Nanobody replacements against an HTH gntR-type domain-containing protein

The target is an HTH gntR-type domain-containing protein: MMDANFQNLSAGIVDNLTTVLERAIVTLELAPAMRLTEEEIALRYGVSRSPVRDALRALERDGLVMRQARKGIWVSRMSLRDFDEVYRCRAALEALASEAAARSPLNDRKKQLKEVFDGMRTAHEARDADAFFAMDVRGSELIYKLADDTTLRRLISGLEKQALRYRLYLYKNASDLVRLSLDDTGAIFAAIEDGRAEDAKTLSENLITTIWQSSRATIEQHFGKG

The starting binder is a nanobody (VHH), numbered sequentially along its chain: QLQLVESGGGLVQPGGSLRLSCAASGFIFDWYYMAWVRQPHGKGLEYIATISLEGDLTWYSDSVKGRFTISRDNAKNTLYLQMNSLKPEDTAMYYCARLRALGRPGDFVYKGQGTQVTVSS

Modelled complex:
């Protein structure tokens, strides 16, 4: 298999800016409702305003920032209302992704789910919320690849990015949910590996719904009702 | 706990070379730009170099451009500074830092304990 070692220099600045800003939003370094300016970002990264504008448009497309005409750009809010909207949609779309992944004939690729689960278990035993989050995200990415559904991938993409702030926050601040997530993820991965599509769908929907309903009070307390 | 641990400093003659390392733990290393700064004895912190998430973009202060090379190994959670053609003016305590997403170049959120570099005949 050929390894692609070359860089796309023409896209590197915009992609780099988009990624670093996305990650700063996900980790809450850039707070909800914080104002962003093209000038501040351009100064920070030593670039012109054009690639900054492009990066901010990508973040806006993914719902991570909001633009108001003549008033500027802000990091999107976090709130119970936003959480409910995001997780209601997540429960349905992730269930469809798990169902499709279970139907995949790519059994060797399905075996990679075992490595992801083992990584999640190891991170949980080490009480390492960041490592657990990273492995959880990798598991989702593998499921989407197994699902092999371009339309579903497009619908999930922005929703997933909006959810990352809540997912990371919950893993750091609701340790009981980490243990629940680990156990139920194991069952979902087993259903996918066995080709049990309806089970994968139901288990995935139930896990996300359970996390959603169990976390509502925590989200409201920290981020407000909305 | 977030930790940054610098190593590789020492005594070296003018024109010599050293390679500094910074071992990072307690955060997702490849999510952050990283930097080197230094503090000469009795002076303030001086910005040296910054590196992007994957190492595809680098920036250097004018005082070290062409002599120092910043790099990172994300698989090992390690930041490096290769220092060539060392001058007595490079004598300082060297720190690695995790940069803020916004702020001036060289602004940092965390720094390590530092490693001493002494360039002397």
């Amino acid at each position: 298999m050929m390894d692609a070692n070359f860089q796309n220099l023409s896209a590197g600045i915009v992609d780099n800016l988009t990624t670093v800003l996305e990650r700063a939003i996900v980790t809450l370094e850039l707070a909800p409702a914080m104002r962003l300016t093209e000038e501040e970002i351009a100064l920070r990264y030593g670039v012109s305003r054009s690639p900054v504008r492009d990066a901010l448009r990508a973040l806006e497309r993914d719902g991570l920032v909001m633009r108001q005409a003549r008033k500027g750009i802000w990091v999107s809010r976090m709130s119970l209302r936003d959480f409910d909207e995001v997780y209601r949609c997540r429960a349905a779309l992730e269930a469809l992704a798990s169902e499709a992944a279970a139907r995949s004939p790519l059994n060797d690729r399905k075996k990679q789910l075992k490595e992801v689960f083992d990584g999640m278990r190891t991170a949980h035993e080490a009480r390492d919320a960041d490592a657990f989050f990273a492995m959880d995200v990798r598991g989702s990415e593998l499921i989407y690849k197994l699902a092999d559904d371009t339309t579903l991938r497009r619908l999930i993409s922005g929703l997933e990015k909006q959810a990352l702030r809540y997912r990371l926050y919950l893993y750091k601040n609701a340790s009981d949910l980490v243990r629940l997530s680990l156990d139920d993820t194991g069952a979902i991965f087993a259903a996918i590996e066995d080709g049990r599509a309806e089970d994968a769908k139901t288990l995935s929907e139930n896990l996300i719904t359970t996390i959603w309903q169990s976390s509502r009070a925590t989200i409201e307390q920290h981020f407000g009702k909305g | 706990q977030l930790q940054l641990v610098e190593s590789g400093g020492g005594l070296v003659q003018p024109g010599g070379s050293l390679r500094l390392s910074c071992a990072a733990s307690g955060f997702i290393f490849d999510w952050y730009y990283m930097a080197w700064v230094r503090q000469p004895h009795g002076k303030g912190l001086e910005y040296i170099a910054t590196i992007s998430l994957e190492g595809d973009l680098t920036w250097y202060s004018d005082s070290v451009k062409g002599r120092f090379t910043i790099s990172r190994d994300n698989a090992k959670n390690t930041l490096y500074l290769q220092m060539n053609s060392l001058k007595p003016e490079d004598t300082a305590m060297y720190y690695c830092a995790r940069l803020r997403a916004l702020g001036r170049p060289g602004d940092f959120v965390y720094k390590g304990q530092g490693t001493q570099v002494t360039v002397s005949s």

Every statement about binding traces back to a prediction, and the structures too are computed rather than measured.

Mutant 1 is p.Ser52Gln + p.Ala101Tyr, which enlarges small residues in the binder's second and third binding loops, CDR2 and CDR3. Neither old residue has known contacts, because the starting design, the current lead, cannot be placed reliably on the target. Following these replacements, the complex is predicted to be less stable. The mutant's placement is also uncertain, so no contact explains the decline.

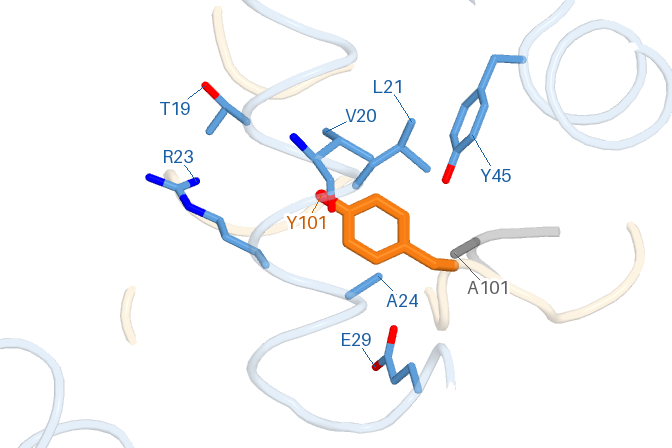
The p.Ala101Tyr site near target Thr19, Val20, Arg23, Glu29 and Tyr45, with the old side chain in gray, the new one in orange and target residues in blue. Throughout, dashed lines are the polar contacts of just the one model drawn; a bond that most other predictions lack is treated as absent in the text.

Mutant 2, p.Trp31Gln + p.Arg100His, trades a large CDR1 aromatic for an amide and a CDR3 cation for a shorter, mostly neutral ring. What the old residues touch is unknown. From what the model says, the pair likely diminishes binding. No dependable pose emerges, and the cost could lie in the lost aromatic surface, the lost charge or both.

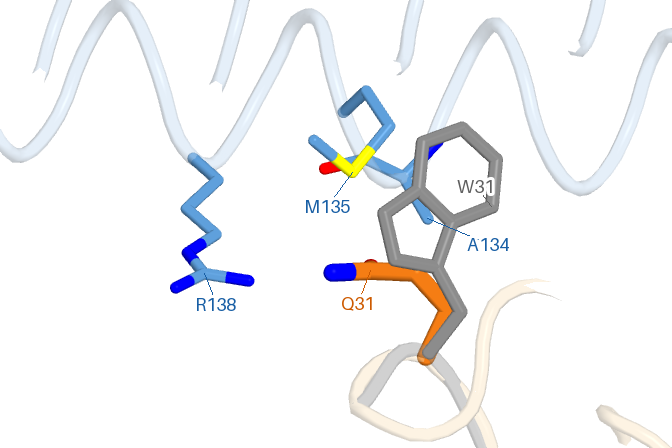
The p.Trp31Gln site with target Ala134, Met135 and Arg138, the old binder laid onto the new pose.

Mutant 3, p.Trp31Phe + p.Arg104Tyr, puts a smaller aromatic in CDR1 and swaps a CDR3 charge for a phenol, again at positions without assigned partners. Under these replacements, the interface is expected to become weaker. The binding mode stays unresolved. Phenylalanine may be an inadequate substitute for tryptophan, but the change at position 104 could equally be responsible.

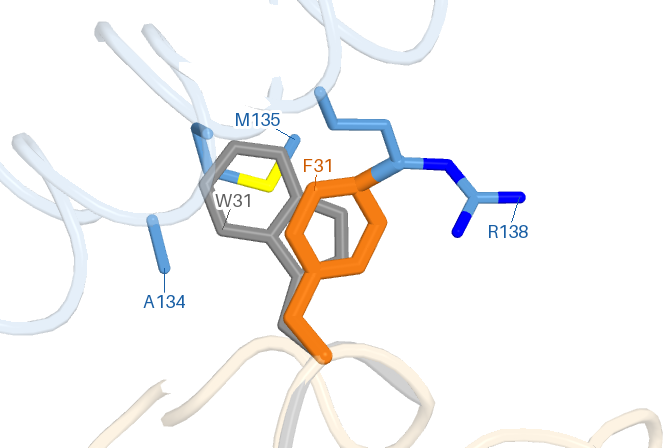
The p.Trp31Phe site with target Ala134, Met135 and Arg138, the old binder overlaid on the new pose.

Mutant 4, p.Trp31Glu + p.Tyr33Ile, turns two CDR1 aromatics, whose contacts are undefined, into an acid and a branched aliphatic residue. The predicted effect on binding is a probable impairment. There are no trustworthy new contacts to read. Each mutant lacking binder Trp31 has fared worse, which suggests that the indole is useful, although it is never replaced alone.

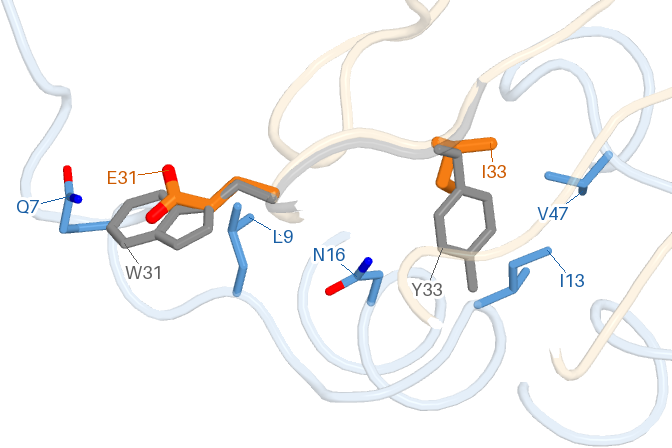
The p.Trp31Glu + p.Tyr33Ile sites with target Gln7, Leu9, Ile13, Asn16 and Val47, the old binder laid onto the new pose.

Mutant 5, p.Gly26Lys + p.Leu99Asp, brings a positive charge to the start of CDR1 and a negative one to CDR3. Neither the glycine nor the leucine has an established partner. Following this pair, the modelled complex is less stable. Its geometry is too uncertain to give a reason, though lost backbone freedom and lost hydrophobic surface are both possibilities.

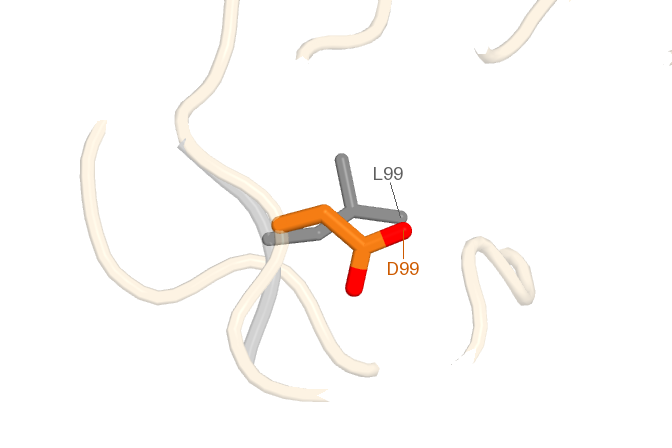
The p.Leu99Asp site, the old binder overlaid on the new pose, with no target residue near enough to draw.

Mutant 6, p.Asp30Tyr + p.Ala101Tyr, places tyrosines in CDR1 and CDR3, where the old residues' contacts are likewise unknown. According to the model, it likely reduces binding. The nanobody still finds no settled position. Both mutants with binder Tyr101 fall behind, so a large ring may be unwelcome there, and the starting design remains the current lead.

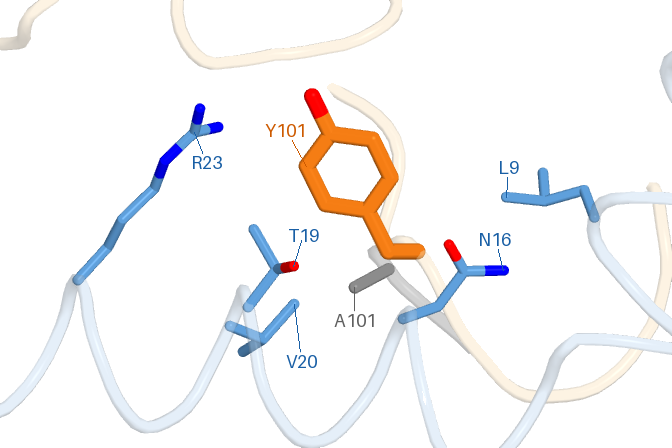
The p.Ala101Tyr site with target Leu9, Asn16, Thr19, Val20 and Arg23, the old binder laid onto the new pose.

Mutant 7, p.Tyr32Lys + p.Tyr33Phe, alters neighboring CDR1 tyrosines with no defined contacts, making one a cation and stripping the hydroxyl from the other. Under these replacements, the interface is predicted to become much stronger, and this mutant becomes the current lead. The nanobody now has a well-defined pose. Binder Lys32 forms a salt bridge with target Glu29, while binder Phe33 rests against target Asn16, Val20 and Tyr45. A charge pair beside a patch of nonpolar packing plausibly fixes the loop in place, but the share of each replacement is unknown.

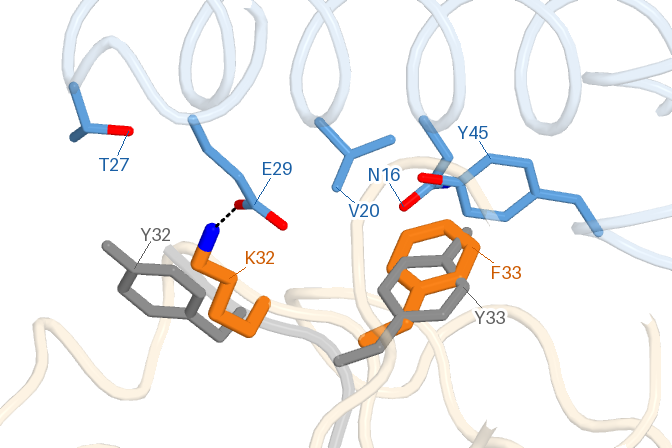
The p.Tyr32Lys + p.Tyr33Phe sites with target Asn16, Val20, Thr27, Glu29 and Tyr45.

Mutant 8 adds p.Leu53Glu + p.Pro105Phe to this new lead. Binder Leu53 in CDR2 lies against Thr19 and Val20 on a target helix, and binder Pro105 in CDR3 meets target Leu43. The prediction is a probable impairment, and a large one. The pose is no longer reliable. A carboxylate is likely a poor neighbor for the target's valine, and removing the proline may also loosen CDR3.

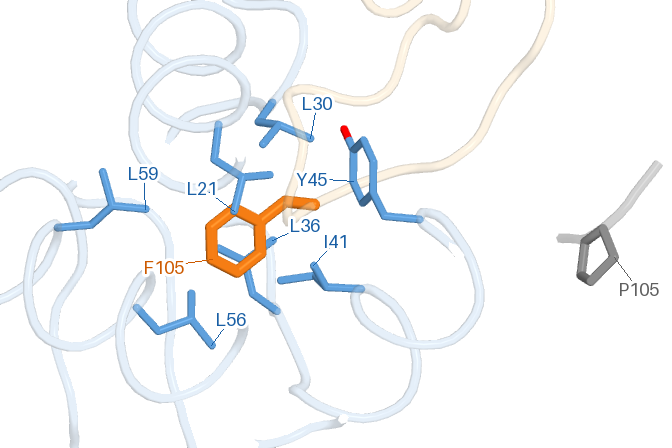
The p.Pro105Phe site with target Leu21, Leu30, Leu36, Ile41 and Tyr45, the mutant laid onto the earlier design's pose.

Mutant 9 is p.Gly103Pro + p.Pro105Ser, both in CDR3. In the current lead, binder Gly103 only grazes target Arg44, and binder Pro105 leans on target Leu43. Following these replacements, the computed complex is far less stable. New contacts cannot be assigned. Proline restricts the backbone where glycine leaves it free, and serine relaxes it where proline holds it, so the loop may lose the shape that fits the target.

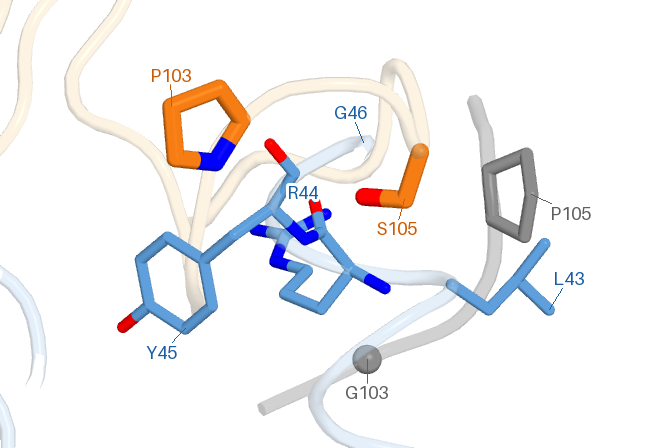
The p.Gly103Pro + p.Pro105Ser sites with target Leu43, Arg44, Tyr45 and Gly46, the mutant overlaid on the earlier design's pose.

Mutant 10 is p.Leu99Arg + p.Leu102Tyr. Binder Leu99 sits against target Arg44 and Tyr45, and binder Leu102 nestles among target Leu30, Glu40 and Ile41. From what the model says, the pair likely diminishes binding sharply. The nanobody's position becomes uncertain. The new arginine would bring a positive charge close to target Arg44, and tyrosine may be too long and polar for the spot that leucine fills. Either could account for the loss.

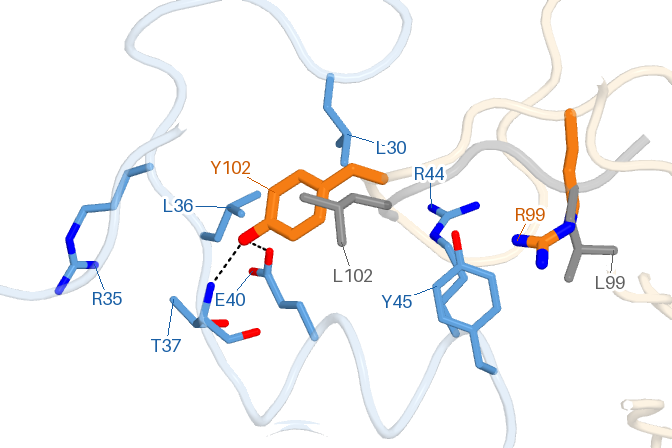
The p.Leu99Arg + p.Leu102Tyr sites with target Leu30, Leu36, Glu40, Arg44 and Tyr45.

Mutant 11 is p.Leu57Ile + p.Gly103Gln. Binder Leu57 in CDR2 contacts target Ile13 and Asn16, while binder Gly103 brushes target Arg44. Under this pair, the interface is expected to become much weaker. No credible pose remains. Both mutants that replace Gly103 do badly, hinting that CDR3 needs glycine's small size or backbone angles, although isoleucine's branching close to the backbone could also disturb CDR2.

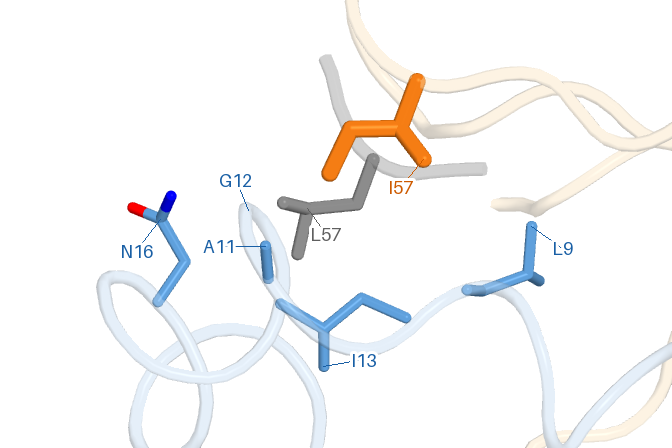
The p.Leu57Ile site with target Leu9, Ala11, Gly12, Ile13 and Asn16.

Mutant 12 is p.Leu53Pro + p.Leu102Phe. The first of these binder leucines covers target Thr19 and Val20, and the second meets target Leu30, Glu40 and Ile41. The computed verdict is a probable severe impairment. The model cannot place this mutant with any certainty. Proline may distort CDR2, and the poor showing of both aromatics at position 102 suggests that shape matters there as well as hydrophobicity, though neither ring is tested alone.

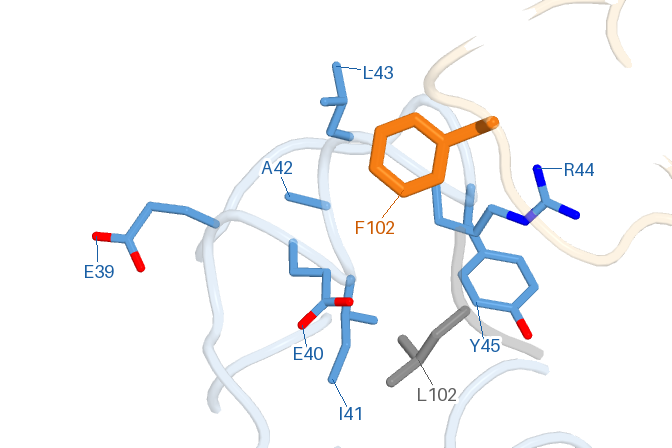
The p.Leu102Phe site with target residues Glu39 through Tyr45, the mutant laid onto the earlier design's pose.

Mutant 13 is p.Ala101Trp + p.Gly103Val. Binder Ala101 touches target Leu30 and hydrogen bonds through its own backbone to target Glu29 and Tyr45, while binder Gly103 just reaches target Arg44. Following these replacements, the complex is predicted to be much less stable. The defined binding mode disappears. Backbone hydrogen bonds require a close approach, which extra bulk at either position could prevent. Mutant 7 remains the current lead.

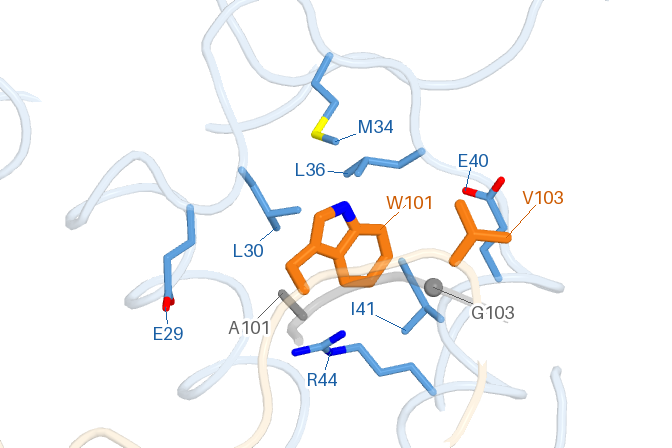
The p.Ala101Trp + p.Gly103Val sites with target Glu29, Leu30, Met34, Leu36, Glu40, Ile41 and Arg44.

Mutant 14 is p.Phe33Met + p.Leu57Gly. Binder Phe33 rests on target Asn16, Val20 and Tyr45, and binder Leu57 on target Ile13 and Asn16. According to the model, the pair likely enhances binding greatly, and both replacements are kept. Binder Met33 now lies against target Phe6, and binder Gly57 makes only glancing contact with target Leu9.

The changes spread beyond these two sites. The backbone of binder Phe27 gains a hydrogen bond to target Asp130, binder Ile28 reaches target Leu168, and binder Lys32 adds a hydrogen bond to target Thr27. Meanwhile, binder Leu53 leaves target Thr19, binder Pro105 leaves target Leu43, and the backbone of binder Arg104 loses its hydrogen bond to target Arg44. A flexible methionine and the space opened by glycine may together let the nanobody settle into a better orientation, but their contributions cannot be separated.

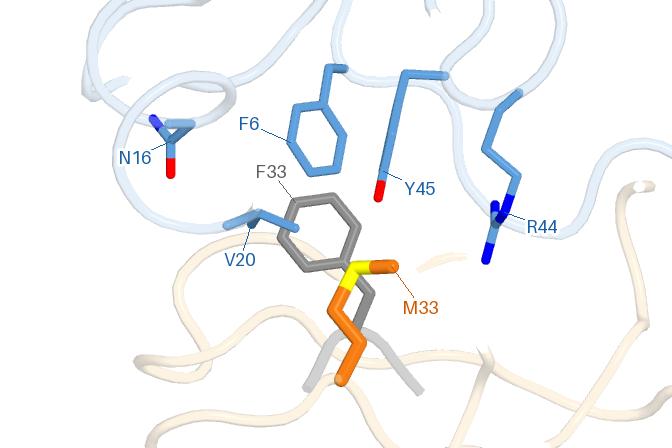
The p.Phe33Met site with target Phe6, Asn16, Val20, Arg44 and Tyr45.

Mutant 14 is the best design overall, with a confidently modelled interface and far better predicted binding than the start. It carries p.Tyr32Lys + p.Tyr33Met + p.Leu57Gly: QLQLVESGGGLVQPGGSLRLSCAASGFIFDWKMMAWVRQPHGKGLEYIATISLEGDGTWYSDSVKGRFTISRDNAKNTLYLQMNSLKPEDTAMYYCARLRALGRPGDFVYKGQGTQVTVSS

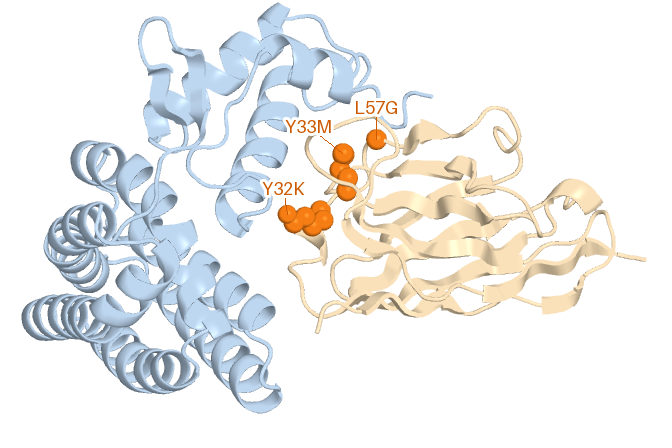
The whole final complex, with the target in pale blue, the binder in pale orange and the side chains that differ from the start as orange spheres.

Against this target, the predictions favor a CDR1 that combines a cation with hydrophobic packing. Binder Lys32 pairs with target Glu29 and bonds to target Thr27. Beside it, binder Trp31 spreads its broad ring over target Arg23, Val26, Thr27 and Phe133, and binder Ile28 meets target Asp130, Phe133 and Leu168. A flexible nonpolar residue at binder position 33 is favored in combination with glycine at 57.

In CDR3, the predictions favor a small residue at 101, whose backbone can reach target Glu29 and Tyr45, an aliphatic leucine at 102 against target Leu30, Glu40 and Ile41, and glycine at 103. In CDR2, Leu53 supplies a nonpolar partner for target Val20. The target's N-terminal loop is held largely by binder framework residues: Tyr47 and Thr50 bond to the backbone of target Asp3, and Trp59 lies along target Ala4, Asn5, Phe6 and Leu9. These framework positions are never varied, so their role rests on the modelled structure alone.

The predictions disfavor binders that give up Trp31 or Pro105, add bulk at 101 or 103, put an aromatic ring at 102, or carry a charge at 99 or an acid or proline at 53. Because every mutant combines two replacements, each of these single-position preferences remains an inference.